# Fitting a minibinder to bacterial RNA pyrophosphohydrolase

Our target was RNA pyrophosphohydrolase, a bacterial enzyme that trims phosphates from the 5′ end of RNA.

Target sequence: MSDPLYRSGIGLMIRNRDNRIFMGERLDNPGHFQMPQGGIDEGEEPEATVFRELYEETGIRNAGIVAQMNEWLYYDFPEDWRKRLFNGRYKGQRQKWFLLDFTGEDGEIDLQAHEEQEFSSYQWILAETVPALAIDFKKDTYERVLADFLRHF

Starting binder sequence: RRRRELKKRARKLVKKYGPDDPEEVPALALEFIDDVSSEDEEITDDELFDLYEIFIEAYEEEKQ

This is the structural model for those sequences.
């Protein structure tokens, strides 16, 4: 029997030529914006996940990885949820965050590139405002991600 | 197709009950996921984490 696991995922801070950051409006929660994120498929390397999720959520192909955080960010489930929600299979989730440079034009963006559309709209915002736009429970994560990547701006 | 439909069902559920009784959102989450898991199609980890995110967002938002 294996120990409870963390579901591994990635997060994407996507920067355009104007040093602005992509935030998408959740299709399932209008008015709420977030940076793209997604789970790592079984057997998939994190960098492959980055480009797959980037395309699936935004339609973007013309981007490169600039940096990644040295550490995973971990999010434990509340105790009651863990034991019931996943039969104790998962302790929580963890995300590796990547900074990407978008080198294409906005016309490349296609929020319907994949059947499972995540975002209904998007905007490019100033990096320092990313945590302020995040839904409350994501604000701390986004502050940590921004702080880590700030040296590249 | 199924992933999007599950998300729509979950979002409707939290909108209906979350504002009135935020402390019941965790129980709604467990009941909903149990129901989905009993269907002929096995729920995937991606689907499960999508649903978790919807319920935790609603729960944390309403606690403020």

The site on the target combined a greasy patch (F77, W81, L85, F86), basic side chains (R7, R26, R84, R89), a loop spanning L27 to N29, and a second hydrophobic spot at I135 and F137.

No binder here was made or assayed, so every structure and binding effect is a prediction.

We began with a 64-residue, three-helix binder and compared each mutant with the best design so far.

## 1. D45E and F55M

Together, D45E and F55M were predicted to leave the stability of the complex about unchanged. In the binder's third helix, the longer E45 kept the salt bridge to target R89 and the hydrogen bond to Y90, though it lost a backbone hydrogen bond with R7. M55 leaned on target W81 as phenylalanine had. We kept the starting design.

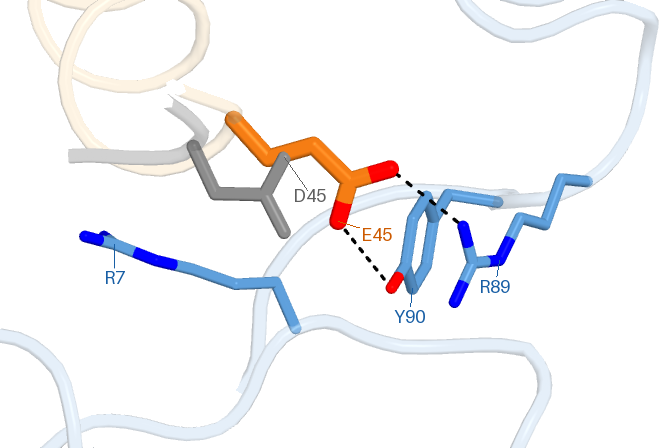
D45E beside target R7, R89 and Y90, with the old side chain gray, the new one orange and target residues blue, as in all close-ups. Here and below, any dashes link polar atoms that lie close in one sampled model; the text follows the consensus of the predictions, so the two can differ.

## 2. D46E, Y52I and E53D

The swaps D46E, Y52I and E53D had no clear predicted effect on stability, although the binder shifted. E46 still paired with target R7, and I52 added F86 to its hydrophobic neighbors. The shorter D53 left target R26, K138 and Q37 for R7 and Q93. Gains and losses apparently balanced, and we carried nothing forward.

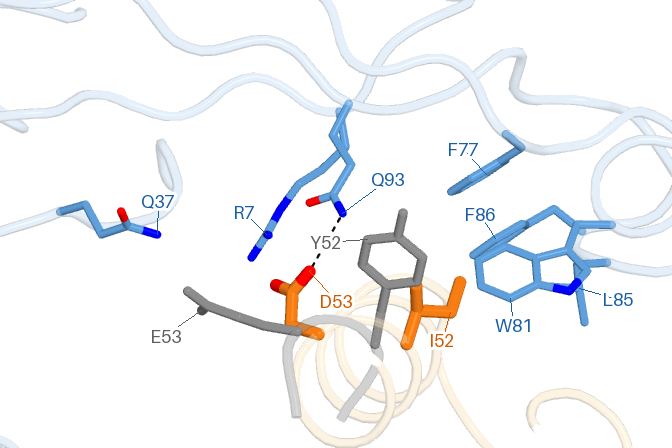
Y52I and E53D among target R7, Q37, F77, W81, L85, F86 and Q93.

## 3. R1K and E60L

With R1K and E60L, predicted stability again held level. At the binder's tip, K1 traded a backbone hydrogen bond with target E116 for a salt bridge to E115. L60 rested on target F137, as glutamate had, while binder I33 slipped off L85. Neither swap was kept.

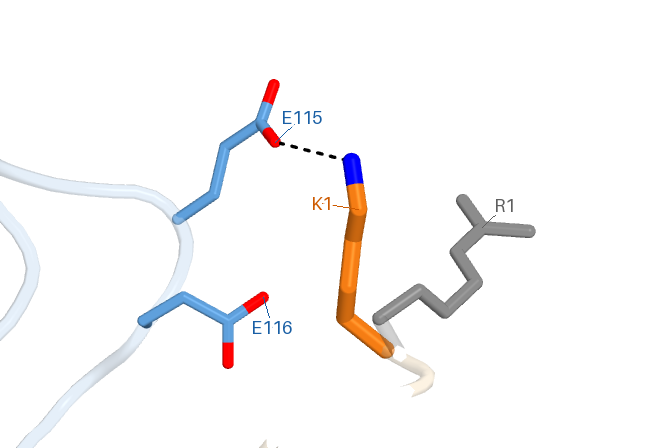
R1K near target E115 and E116.

## 4. E53D, E57Q and E61T

Combining E53D, E57Q and E61T was predicted to stabilize the complex. Along the third helix, D53 held on to target R26 but lost K138 and Q37. Q57 gave up its salt bridge to lie against R26 and N29, and T61 hydrogen-bonded to N29 instead of H32. Shedding negative charge near the target's D28 may have helped, though no swap was isolated. This became the best design so far.

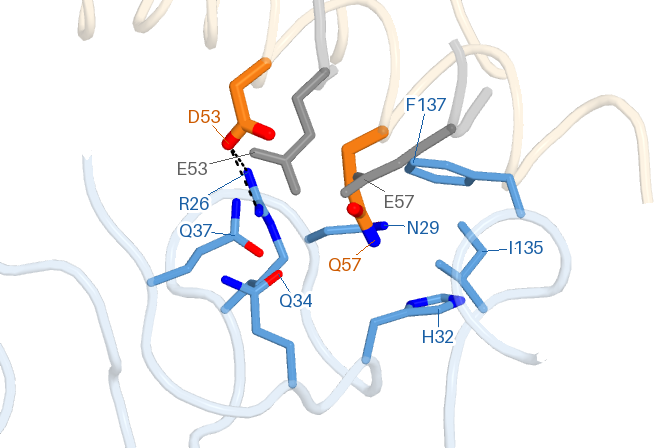
E57Q and E53D with target R26, N29, H32, Q37 and F137.

## 5. P26E, L48K and Q64E

The mutant carrying P26E, L48K and Q64E was predicted to destabilize the complex. Beforehand, binder P26 had touched target W81, L48 had touched F86, and Q64 had touched D136. Afterward, the binder had no reliable placement, so there were no new contacts to explain the loss. We dropped this mutant.

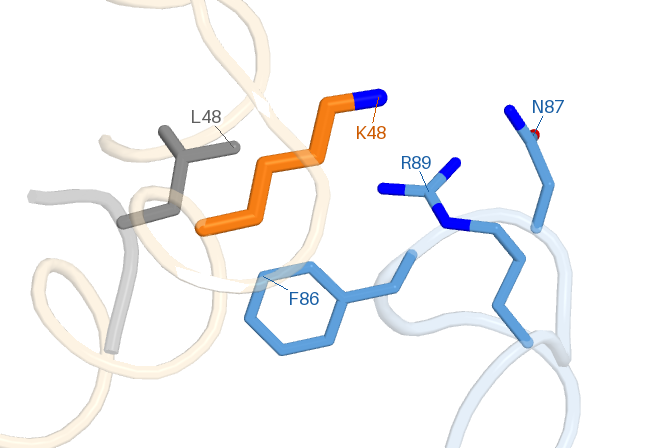
L48K near target F86, N87 and R89, with the mutant laid onto the earlier design's pose.

## 6. K7F, P26E, Y52I and I56M

Next came K7F, P26E, Y52I and I56M, which were predicted to stabilize the complex. In the first helix, F7 replaced a salt bridge to target E118 with packing against D28 and N29. In the second, E26 touched target P78 and W81 and made a backbone hydrogen bond with W81. I52 stayed on F77 and W81, while M56 moved from P78 and W81 to F137.

Nonpolar surface spread over more of the site was a plausible reason for the gain. All four swaps went forward.

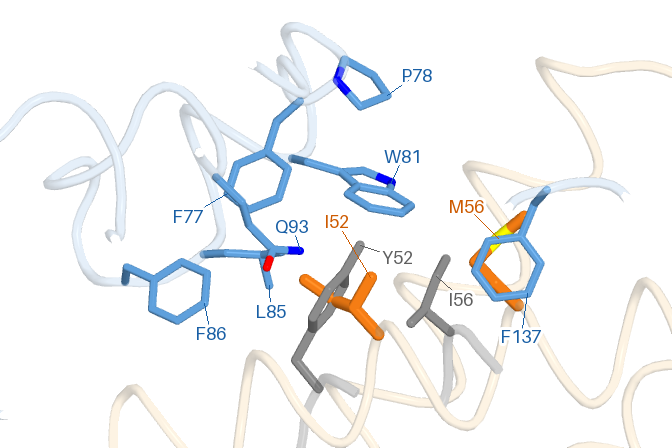
Y52I and I56M amid target F77, P78, W81, L85 and F137.

## 7. F49M and Q64E

Adding F49M and Q64E was predicted to stabilize the complex further. The flexible M49 kept target R7, F86 and Q93 but released F77 and Y90, and nearby I52 regained L85. At the binder's tail, Q64 had only grazed target H32 and I135, whereas E64 lay against H32 and hydrogen-bonded to it, perhaps securing that end. We kept both.

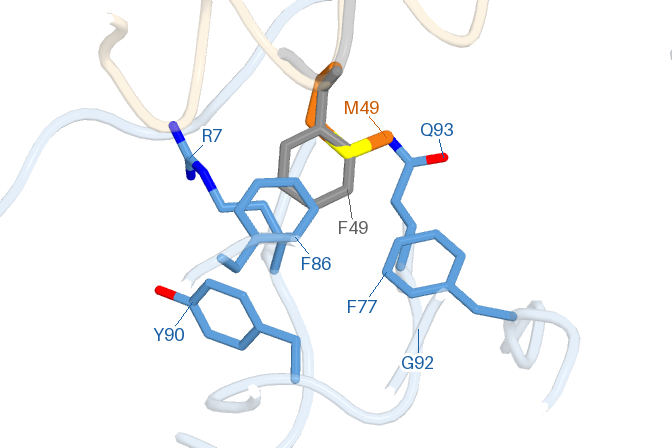
F49M beside target R7, F77, F86, Y90 and Q93.

## 8. R4V and M49F

Pairing R4V with the reversal M49F made little predicted difference to stability. V4 covered target L27 and D28 just as arginine had. F49 recovered F77 and Y90 but lost F86. Unless the swaps offset each other, either side chain suited position 49, hinting that E64 had mattered in the previous gain. The best design so far stood.

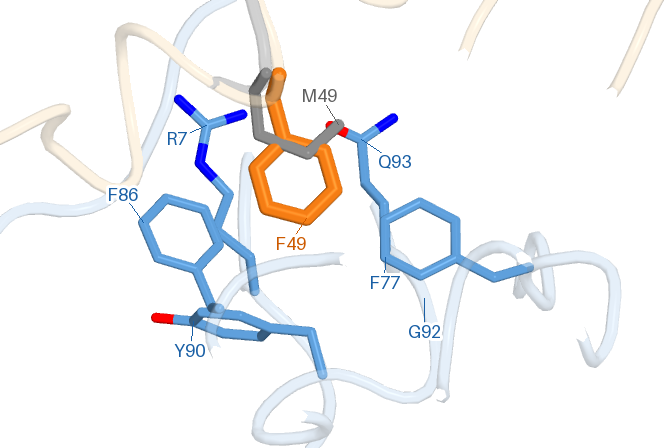
M49F beside target R7, F77, F86, Y90 and Q93.

## 9. R3E, E26Y, D46G and L48F

The set R3E, E26Y, D46G and L48F was predicted to destabilize the complex, and the binder changed position. Binder R3 had paired with target D28, but E3 faced like charges at D28, E116 and E118. Y26 left W81, G46 forfeited the salt bridge to target R7, and the larger F48 spread onto R7, F77 and Q93. Poorer charge matching probably contributed. We discarded the set.

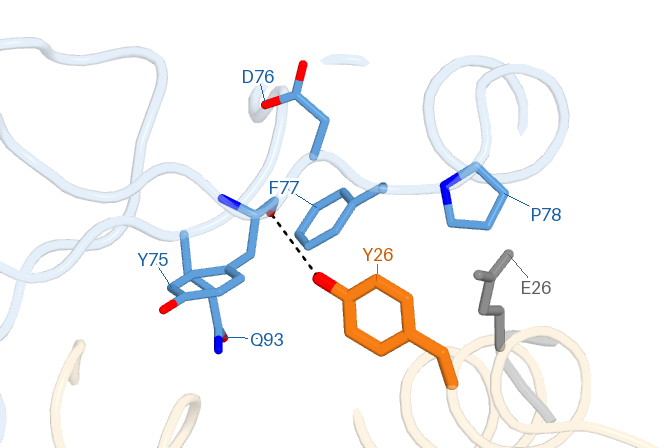
E26Y near target Y75, D76, F77 and P78, with the old binder laid onto the new pose.

## 10. R4H, D45E, M49Y and E60W

Introducing R4H, D45E, M49Y and E60W was also predicted to destabilize the complex. H4 lost target L27, while W60 lay across I135, D136 and F137. E45 abandoned R89 and Y90 for target R7, and Y49 left F86 and hydrogen-bonded to Q95. Since E45 had kept R89 and Y90 in mutant 1, the neighboring tyrosine may have prompted the rearrangement. None was retained.

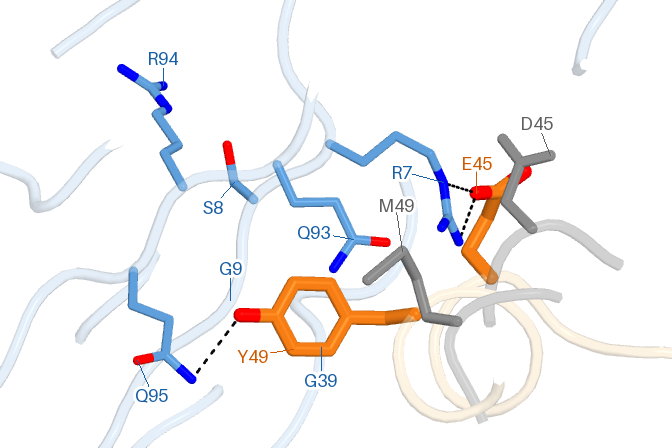
M49Y and D45E with target R7, G39, Q93 and Q95.

## 11. R4V, M56L and E60A

R4V, M56L and E60A together were predicted to stabilize the complex. V4 maintained contact with target L27 and D28, and L56 took over methionine's place on F137. The small A60 let go of F137, kept I135 and removed a negative charge beside target D136. Relief of that repulsion was a reasonable, unproven explanation. This became the best design so far.

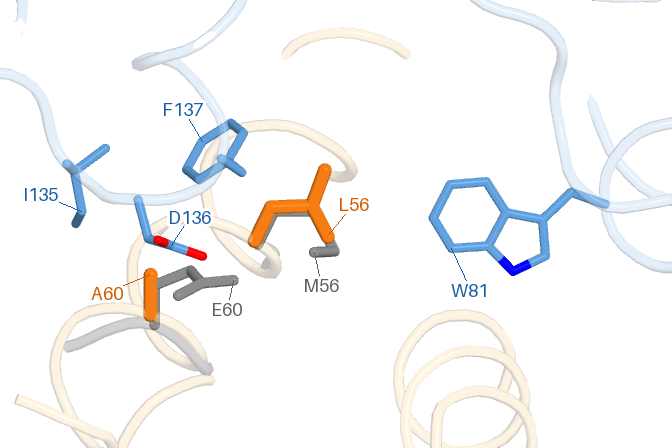
E60A and M56L near target W81, I135, D136 and F137.

## 12. F7R and Q57W

The pair F7R and Q57W was predicted to destabilize the complex sharply. The binder's new R7 stayed against target D28 and N29, adding a hydrogen bond to D28's backbone. W57 reached H32, F137 and K138 but lost glutamine's hydrogen bond to target R26, and binder D53 parted from K138. The bulky ring may have disturbed this polar network despite touching more surface. We kept neither.

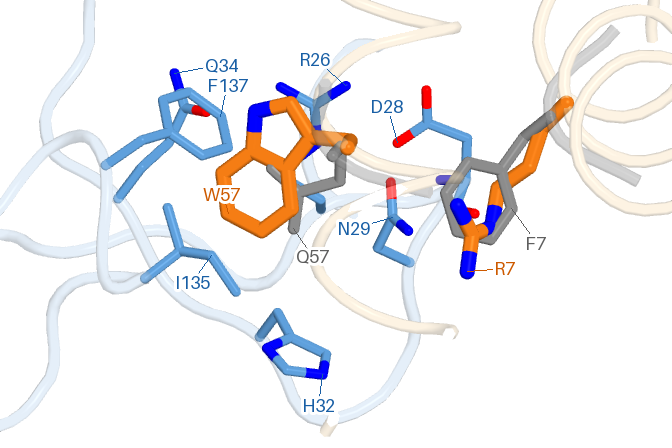
Q57W and F7R with target R26, D28, N29, H32, I135 and F137.

## 13. L48K and L56M

For L48K and L56M, predicted stability barely moved. K48 still lay on target L85 and F86, presumably through its hydrocarbon stem, and a hydrogen bond to L85's backbone may have offset its proximity to positive R89. M56 touched F137 as leucine had. Lysine at 48 was thus tolerated here, unlike the combination in mutant 5, but we made no change.

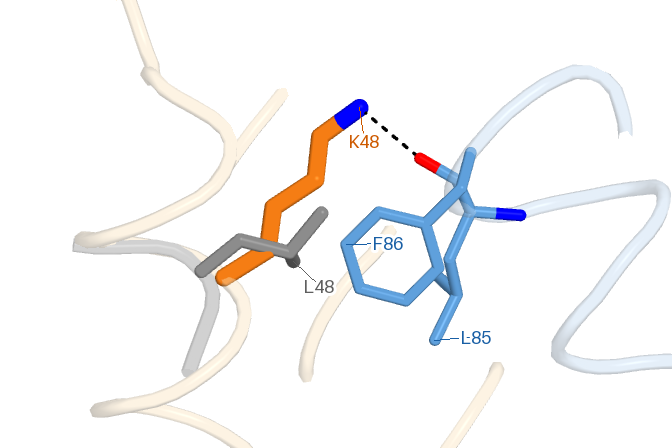
L48K against target L85 and F86.

## 14. R1K, V4L and D34L

R1K, V4L and D34L were predicted to destabilize the complex severely, leaving no dependable binding pose. Previously, binder R1 had lacked a steady partner, V4 had sat on target L27 and D28, and D34 had paired with R84. Leucine could not replace that salt bridge, making D34L a suspect, but without a pose the cause stayed uncertain. We set this mutant aside.

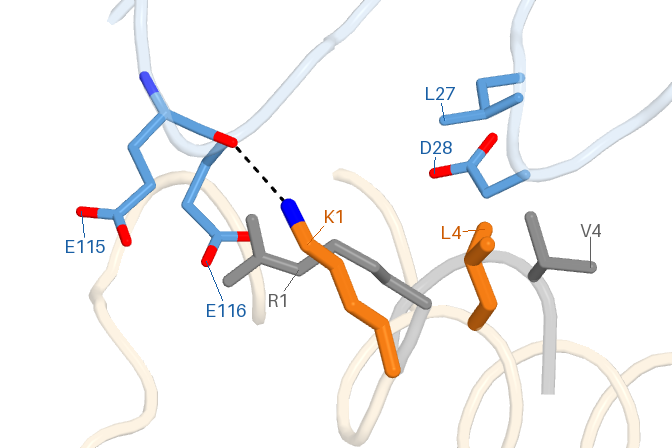
V4L and R1K near target L27, D28, E115 and E116.

## 15. L56W and E64Q

With L56W and E64Q came a predicted destabilization of the complex. W56 touched target W81 as well as F137, but binder Q57 lost I135 and L30 lost D80. Q64 retained the hydrogen bond to target H32 without the packing. Crowding at 56 or a looser tail could have been responsible. Both swaps were dropped.

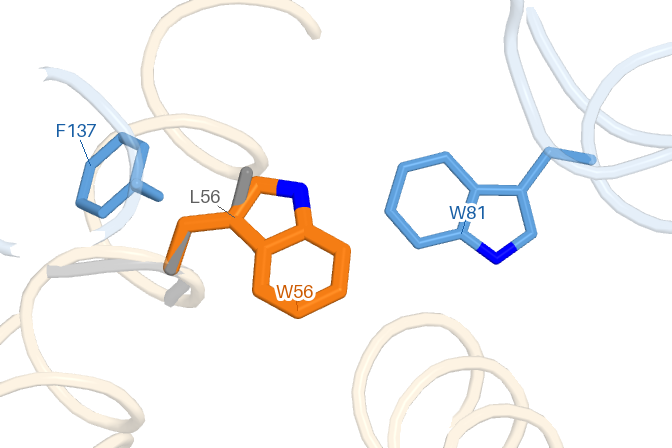
L56W with target W81 and F137.

## 16. I33K and L56E

The swaps I33K and L56E were predicted to destabilize the complex greatly. I33 had rested on target L85, whereas K33 found no lasting partner. E56 placed a charge against W81 and F137, and binder E26 and A29 each lost an interaction with W81. Charged groups probably suited these greasy surfaces poorly, so we kept neither.

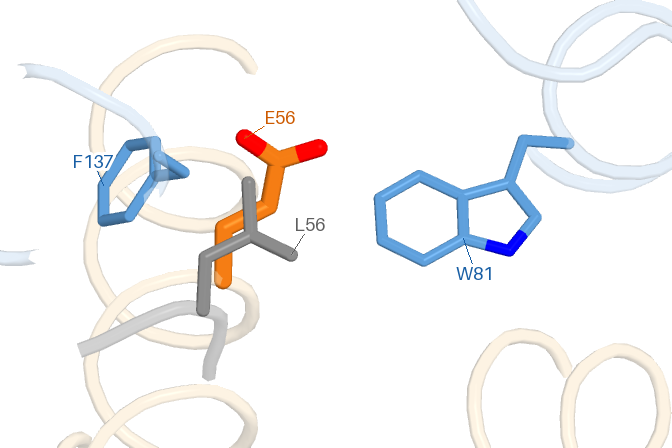
L56E with target W81 and F137.

## What the target wanted

The best design overall was mutant 11, which accumulated the swaps of mutants 4, 6, 7 and 11. Its modelled interface was confident, and its complex was predicted to be far more stable than the starting one.

Final sequence: RRRVELFKRARKLVKKYGPDDPEEVEALALEFIDDVSSEDEEITDDELMDLIDIFLQAYATEKE

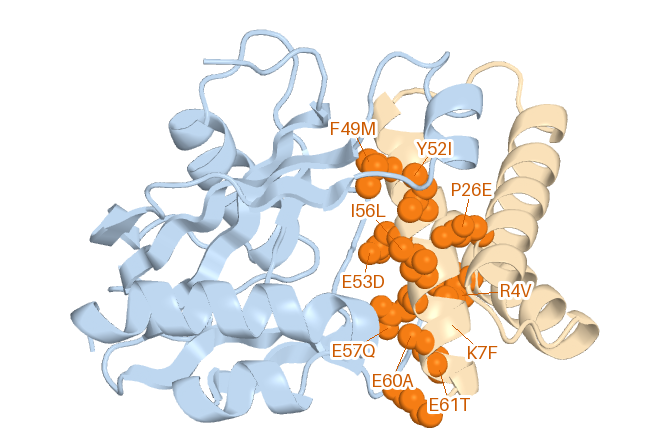
The whole final complex, with the target pale blue, the binder pale orange and side chains that differ from the start as orange spheres.

The predictions favored a hydrophobic center, with binder A29, L30, I33 and I52 covering target W81 and L85, methionine or phenylalanine at 49, and leucine or methionine at 56 against F137. Binder V4 and F7 lay along the target's L27–N29 loop.

Around that center, the favored designs matched acids to bases: binder D34 to target R84, D45 to R89, D46 to R7, and D53 to R26 and K138. Toward the tail, they carried neutral Q57 and T61 for hydrogen bonds to target R26 and N29, a small A60 beside I135, and E64 on H32.

Because swaps came in groups, the cautions remained inferences. The predictions argued against charges at binder positions 33 and 56, tryptophan at 56, 57 or 60, an acid at 3, and removing the acids at 34 or 46. Touching more of the target did not by itself improve predicted binding.